# Designing a nanobody against a Pseudoxanthomonas glutaredoxin family protein

A glutamate on a strand, paired with an arginine of the starting nanobody, marks this site on a glutaredoxin family protein from Pseudoxanthomonas. Helices and loops supply the rest of the surface. Every complex described here is a model, and every binding outcome is a prediction rather than a measurement.

Target: MSRTFLILVSILAALGAGHHAWKRIKAHLEASMMDAAIVESSRNSVLVYGRDGCGYTRQMLASLQSRNIPVTYVDLDLPHASSAFHERFDGTGLAGPRGYALPVVEVDGEVSMRPTPDVVAYHFQTRD

Starting nanobody: QVQLQESGGGLVQAGGSLRLSCAASGNISSISRMGWYRQAPGKERELVASITSLGNTKYADSVKGRFTISRDNAKNTVYLQMNSLKPEDTAVYYCAARRFRSLTYPPPPSDDYDYWGQGTQVTVSS

A model of the two together, with the target as the first chain:
């Protein structure tokens, strides 16, 4: 093997390792930032976990918006959001026998499947 | 169905630290919130700190900045780290746990928890 070939192979290996490390670091930072944003948002807004294609999700979002209630919407059609949702809620007893009924709504650290908008609004307005 | 075991109480001088532990067993995946309450002689039981399954924490104003609640999901244990202890912190400390349930109107009382530990004495001498 020529010295030039060994140098080129080493440079390519270093660039590949650096790219892989960057991708892992970036993914970890993005996940950490999302977790922190959800925790911070849970103190100051209603968290709505749902899908754009879900009629109950759209009704919940529209109702809370019309009441000027701050909402953090977590779109479960996004793979990272869906993965984080299942990582958090699987095995907790929240899911029914057919899975999760969307939207899943969190107010003041309490989580419920498909609550009414009136109950959600009341819990938010009386939270401490 | 869920059992709570407290430990870590005792006697400590003012300015000192203690860490309380609450180990949960049984159907622990059904728990949405765990917390610490305390009751001094002649006083009503009061919230000290609570933590949800999401990790959202709440603290009584009298302990903010001195106490930290945390959760170790692998051990199913909730901790209360108590720093800068004062004689006023002297009480029986109770671990409590609440199950997931539907949001209701009106909301239940703040101390409406499903499971309670036996309590552990914390005494802070001057």
């Amino acid at each position: 093997m020529s010295r030039t070939f060994l140098i080129l192979v080493s440079i390519l290996a270093a660039l590949g390792a650096g790219h892989h490390a960057w991708k892992r670091i970036k993914a970890h930072l993005e996940a950490s930032m999302m977790d922190a944003a959800i925790v911070e948002s849970s103190r100051n807004s209603v968290l709505v976990y749902g899908r754009d294609g879900c009629g109950y999700t759209r009704q919940m979002l529209a109702s809370l918006q019309s009441r000027n209630i701050p909402v953090t919407y977590v779109d479960l059609d996004l793979p990272h959001a869906s993965s984080a949702f299942h990582e958090r809620f699987d095995g907790t007893g929240l899911a029914g026998p057919r899975g999760y009924a969307l939207p899943v709504v969190e107010v003041d650290g309490e989580v419920s499947m498909r609550p009414t908008p009136d109950v959600v609004a009341y819990h938010f307005q009386t939270r401490d | 169905q869920v059992q709570l075991q407290e430990s870590g109480g005792g006697l400590v001088q003012a300015g000192g630290s203690l860490r309380l532990s609450c180990a949960a067993s049984g159907n622990i995946s059904s728990i949405s919130r765990m917390g610490w309450y305390r009751q001094a002689p002649g006083k009503e039981r009061e919230l000290v700190a609570s933590i949800t399954s999401l990790g959202n924490t709440k603290y009584a104003d009298s302990v903010k900045g001195r106490f930290t609640i945390s959760r170790d999901n692998a051990k199913n244990t909730v901790y209360l780290q108590m720093n800068s202890l004062k004689p006023e912190d002297t009480a029986v400390y109770y671990c409590a746990a609440r199950r997931f349930r539907s949001l209701t109107y009106p909301p239940p009382p703040s101390d409406d928890y499903d499971y309670w530990g036996q309590g552990t004495q914390v005494t802070v001498s001057s």

Numbering runs sequentially along each chain, without an antibody scheme. Mutations are always in the binder, and each candidate is compared with the working design, the best so far.

1. S32G+T104Y changes a CDR1 serine that grazes target G109 and E110, and a CDR3 threonine whose backbone hydrogen-bonds to target H123. Predicted binding is weaker. The model cannot place this candidate reliably, so neither mutation can be singled out, and both are dropped.

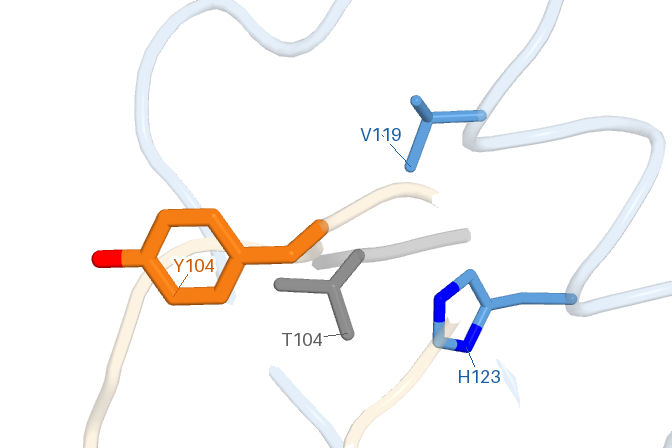
T104Y is shown near target V119 and H123, with the old side chain gray, the new one orange and target residues blue. Here and below, any dashes link polar atoms that lie close in one sampled model; the discussion ignores those that don't recur across predictions.

2. R98A+Y105I replaces two CDR3 residues: an arginine at the edge of target E110 and a tyrosine resting on target Y122. The pair is predicted to be deleterious and is discarded. Its pose is uncertain, though losing either charge attraction or aromatic packing could be responsible.

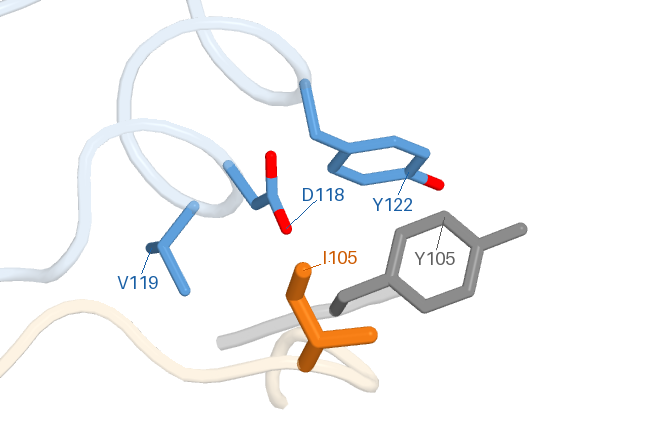
Y105I is shown with target D118, V119 and Y122.

3. L54Q puts an amide in place of a CDR2 leucine lying against target I38, V39 and R88. The change is predicted to be neutral, and leucine stays. Glutamine keeps only the R88 contact, suggesting that leucine's hydrophobic contacts contribute little here.

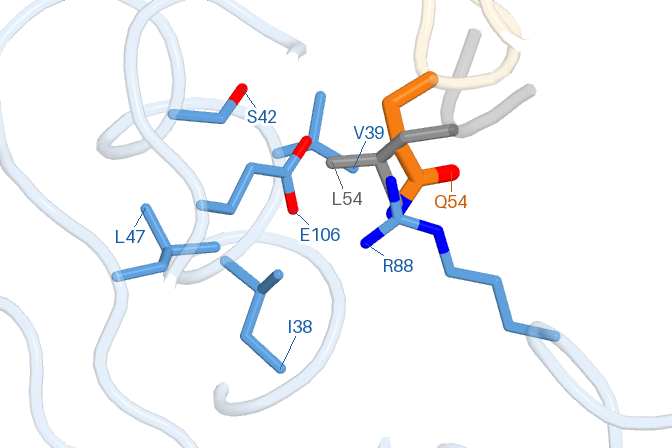
L54Q is shown with target I38, V39 and R88.

4. T52H alters the CDR2 threonine that sits against target G109. Predicted affinity is much lower, so threonine remains. No dependable pose emerges, but a ring may be too bulky so close to the target backbone.

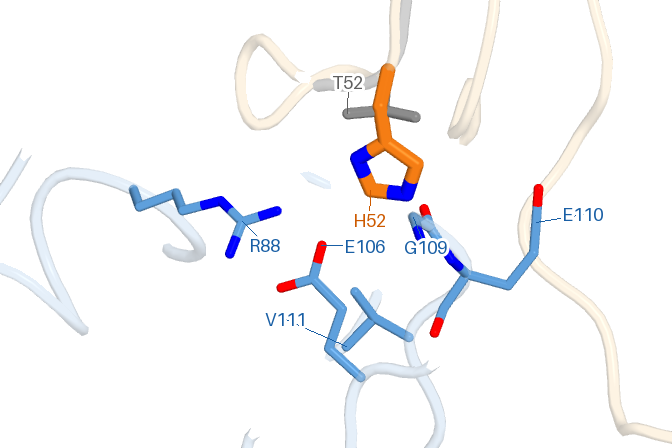
T52H, laid onto the earlier design's pose, is shown with target G109, E110 and V111.

5. F100Y+P107H changes two CDR3 residues, a phenylalanine touching target T92 and V111 and a proline touching target Y122 and H123. This candidate is more likely to bind, by the model, and becomes the working design. Y100 additionally reaches target F89. H107 keeps proline's partners and hydrogen-bonds to target T126 and, through its backbone, to Y122. Either mutation could explain the gain.

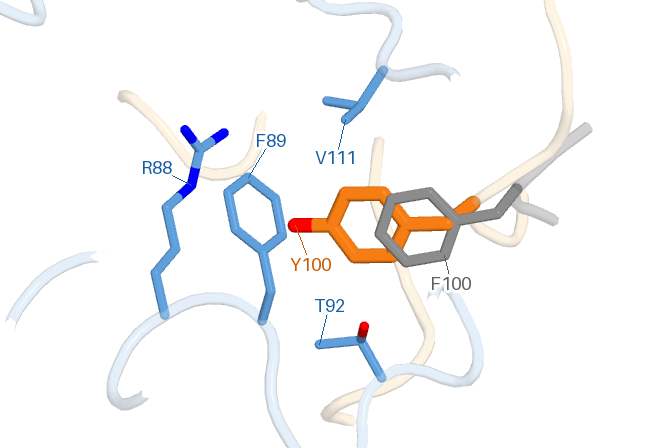
F100Y is shown with target F89, T92 and V111.

6. P106D swaps a CDR3 proline that only brushes target Y122 for aspartate. It is predicted to destabilize the complex greatly and is rejected. Aspartate finds no lasting partner, while binder H107 loses its backbone bond to target Y122 and its packing on H123. The proline probably holds the loop in shape.

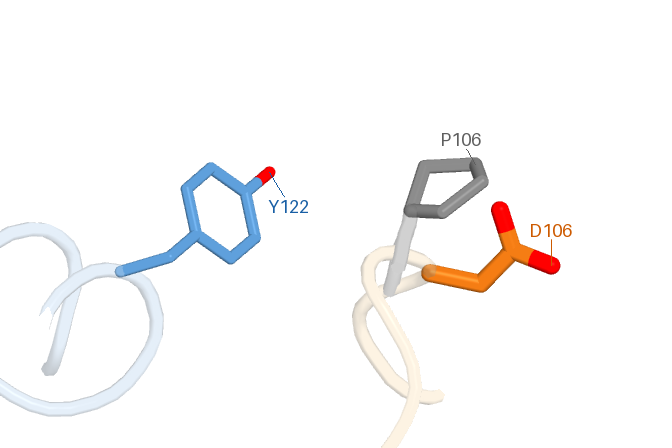
P106D is shown beside target Y122.

7. S29Y+L54N replaces a CDR1 serine hydrogen-bonded to the backbone of target G91, and the leucine now contacting target I38 and R88. Predicted affinity is lower, and neither is kept. Y29 merely skims target G91 and T92, while N54 loses I38 but hydrogen-bonds to target E106. That new bond may not repay the lost contacts.

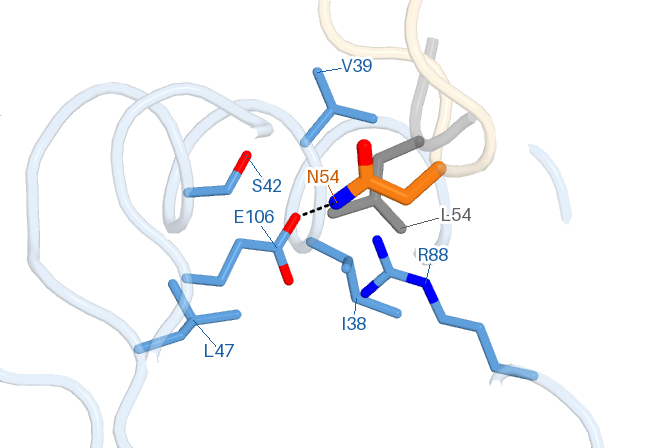
L54N is shown with target I38, R88 and E106.

8. N56K+H107S changes a CDR2 asparagine that hydrogen-bonds to target S42 and leans on R43, plus the histidine engaging target Y122, H123 and T126. By the model, the candidate is less likely to bind, and it is set aside. Both new residues make only glancing contacts. Serine may be too small, and lysine may be repelled by target R43.

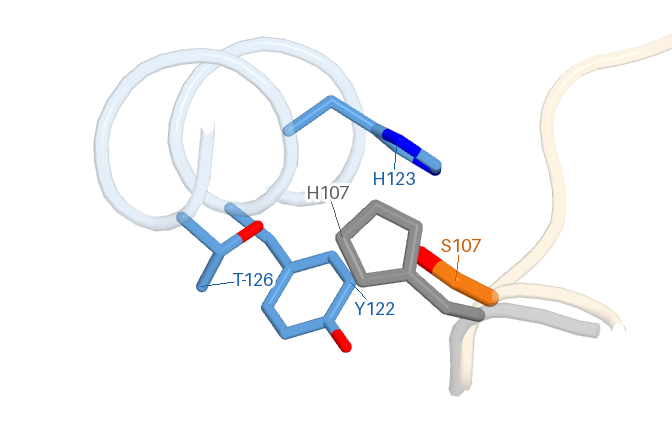
H107S is shown with target Y122, H123 and T126.

9. Y100F removes the hydroxyl from the tyrosine contacting target F89, T92 and V111. Predicted binding is weaker, so tyrosine stays. Phenylalanine loses F89, suggesting that the extra reach matters. This isolated reversal supports a role for Y100 in candidate 5's gain.

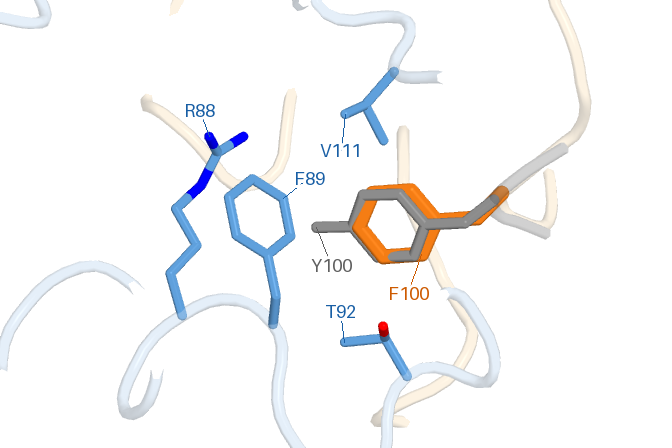
Y100F is shown with target F89, T92 and V111.

10. P106H returns to the proline bordering target Y122. The mutation is predicted to be strongly deleterious and is dropped. Histidine makes no persistent contact, and although binder Y105 gains contacts, H107 again loses its backbone bond to target Y122. Similar results from such different replacements point to proline's rigidity.

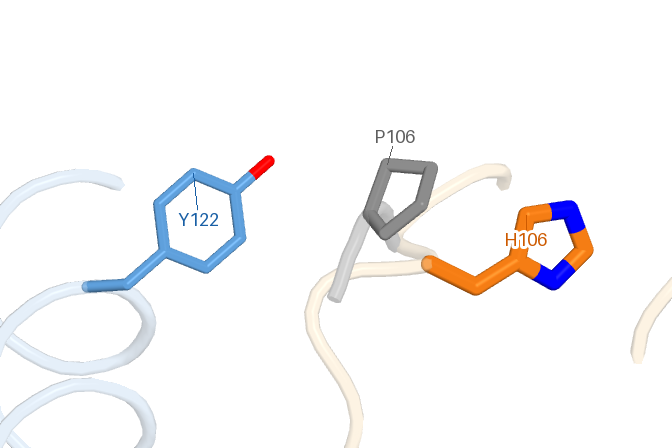
P106H is shown beside target Y122.

11. S29R lengthens the CDR1 residue bonded to the backbone of target G91. It is predicted to stabilize the complex and joins the working design. Arginine hydrogen-bonds to the backbone of target E87, R88 and D90, where a helix ends. Exposed carbonyls at such a helix end likely suit its positive charge and hydrogen-bond donors.

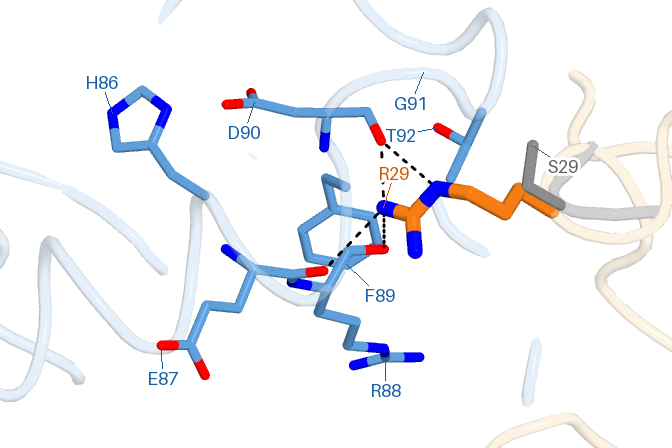
S29R is shown with target E87, R88, D90 and G91.

12. R33E+R101L replaces two arginines. R33 in CDR1 forms a salt bridge with target E110 and a hydrogen bond to the D108 backbone, while R101 in CDR3 grazes target V111. The candidate is far less likely to bind, by the model, and is discarded. Its pose is unresolved. Repulsion between E33 and target E110 is plausible, though R101L may contribute.

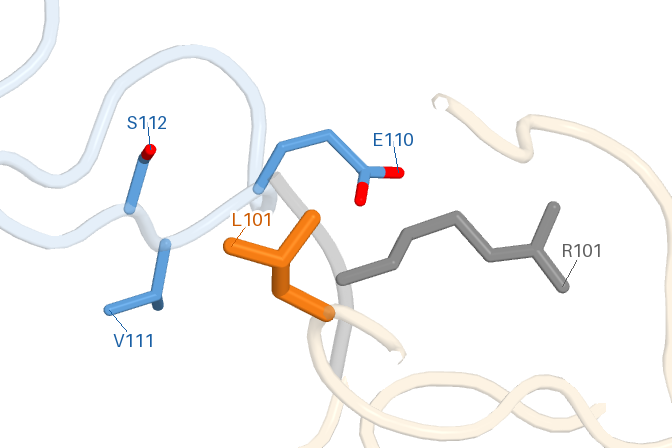
R101L, laid onto the earlier design's pose, is shown with target E110, V111 and S112.

13. R33H+Y105L changes the same salt-bridging arginine and the tyrosine against target Y122. Predicted binding is much weaker, so both originals remain. H33 only skirts target D108, G109 and E110, and L105 leaves Y122 for a faint touch on target V119. Histidine, shorter and mostly uncharged, probably cannot stand in for arginine, but the lost aromatic contact may matter too.

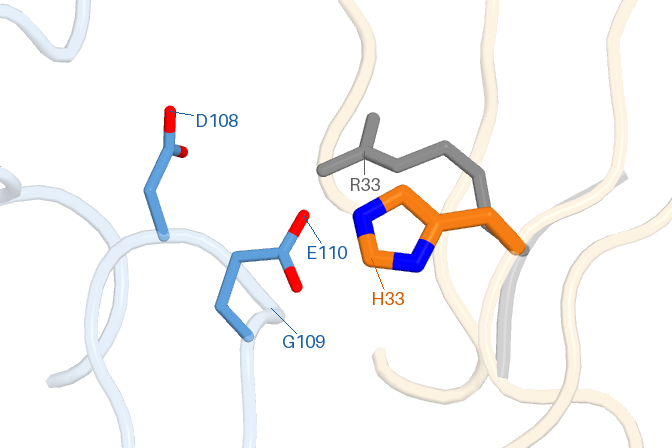
R33H is shown with target D108, G109 and E110.

14. L54P places proline where leucine meets target I38 and R88. Predicted affinity is higher, and the mutation is carried forward. Proline lies against target D35 and I38, and binder N56 now reaches target V39, although binder S53 loses its bond to target R88. Since glutamine was neutral here, the gain may reflect loop shape more than hydrophobicity.

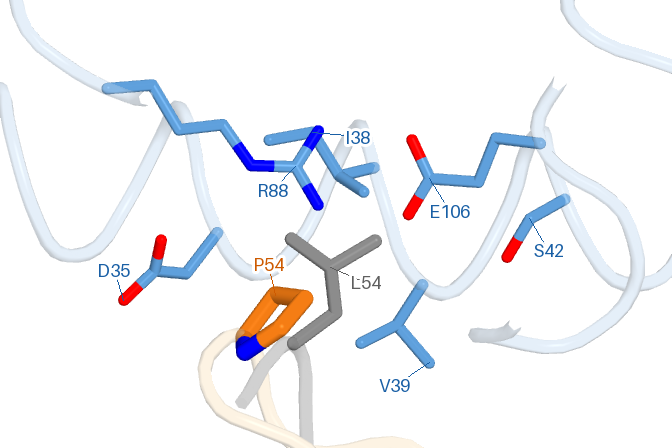
L54P is shown with target D35, I38 and R88.

15. N56L+H107P replaces the asparagine touching target V39 and hydrogen-bonded to S42, and the histidine, which by now only brushes target H123. The pair is predicted to be beneficial and is adopted. L56 keeps V39 without the hydrogen bond, and the restored P107 rests on target Y122. Binder L103 regains target V107 and E110 and adds a backbone bond to S112. Better nonpolar fit or a firmer CDR3 could be responsible.

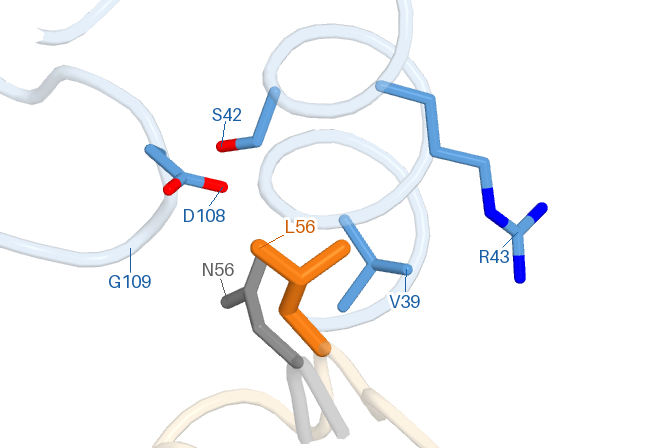
N56L is shown with target V39, S42 and R43.

The best design overall is candidate 15, which differs from the start by S29R+L54P+N56L+F100Y. Its modelled interface is confident, and its predicted binding is far stronger than the starting nanobody's.

Final nanobody: QVQLQESGGGLVQAGGSLRLSCAASGNIRSISRMGWYRQAPGKERELVASITSPGLTKYADSVKGRFTISRDNAKNTVYLQMNSLKPEDTAVYYCAARRYRSLTYPPPPSDDYDYWGQGTQVTVSS

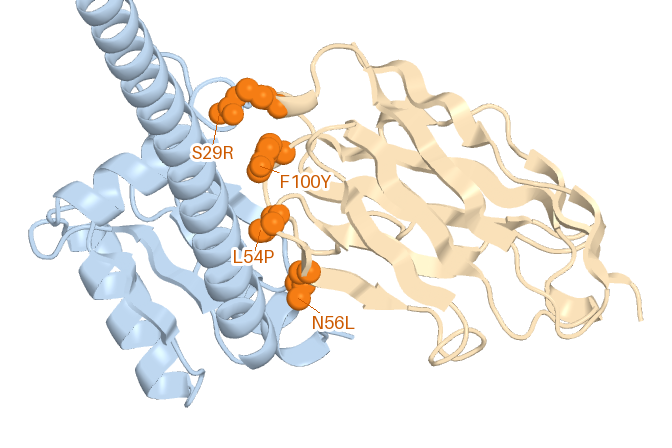
The whole final complex shows the target in pale blue and the binder in pale orange, with side chains that differ from the start as orange spheres.

The predictions favor positive charge facing the target's acidic residues: binder R33 and R98 at E110, and K58 at D108. They also favor arginine at binder position 29 for the helix end around target E87 to D90, and tyrosine at 100 for target F89, T92 and V111. Proline at binder 54 suits target D35 and I38, while leucine at 56, tested only in a pair, covers target V39. In CDR3, binder L103, the T104 backbone, Y105 and P107 hold the surface from target S112 to H123.

The clearest changes to avoid, by the model, are histidine at binder 52 and replacement of binder P106, despite its scant contact. Removing binder R33 or Y105 also looks unfavorable, although that evidence comes only from paired mutations.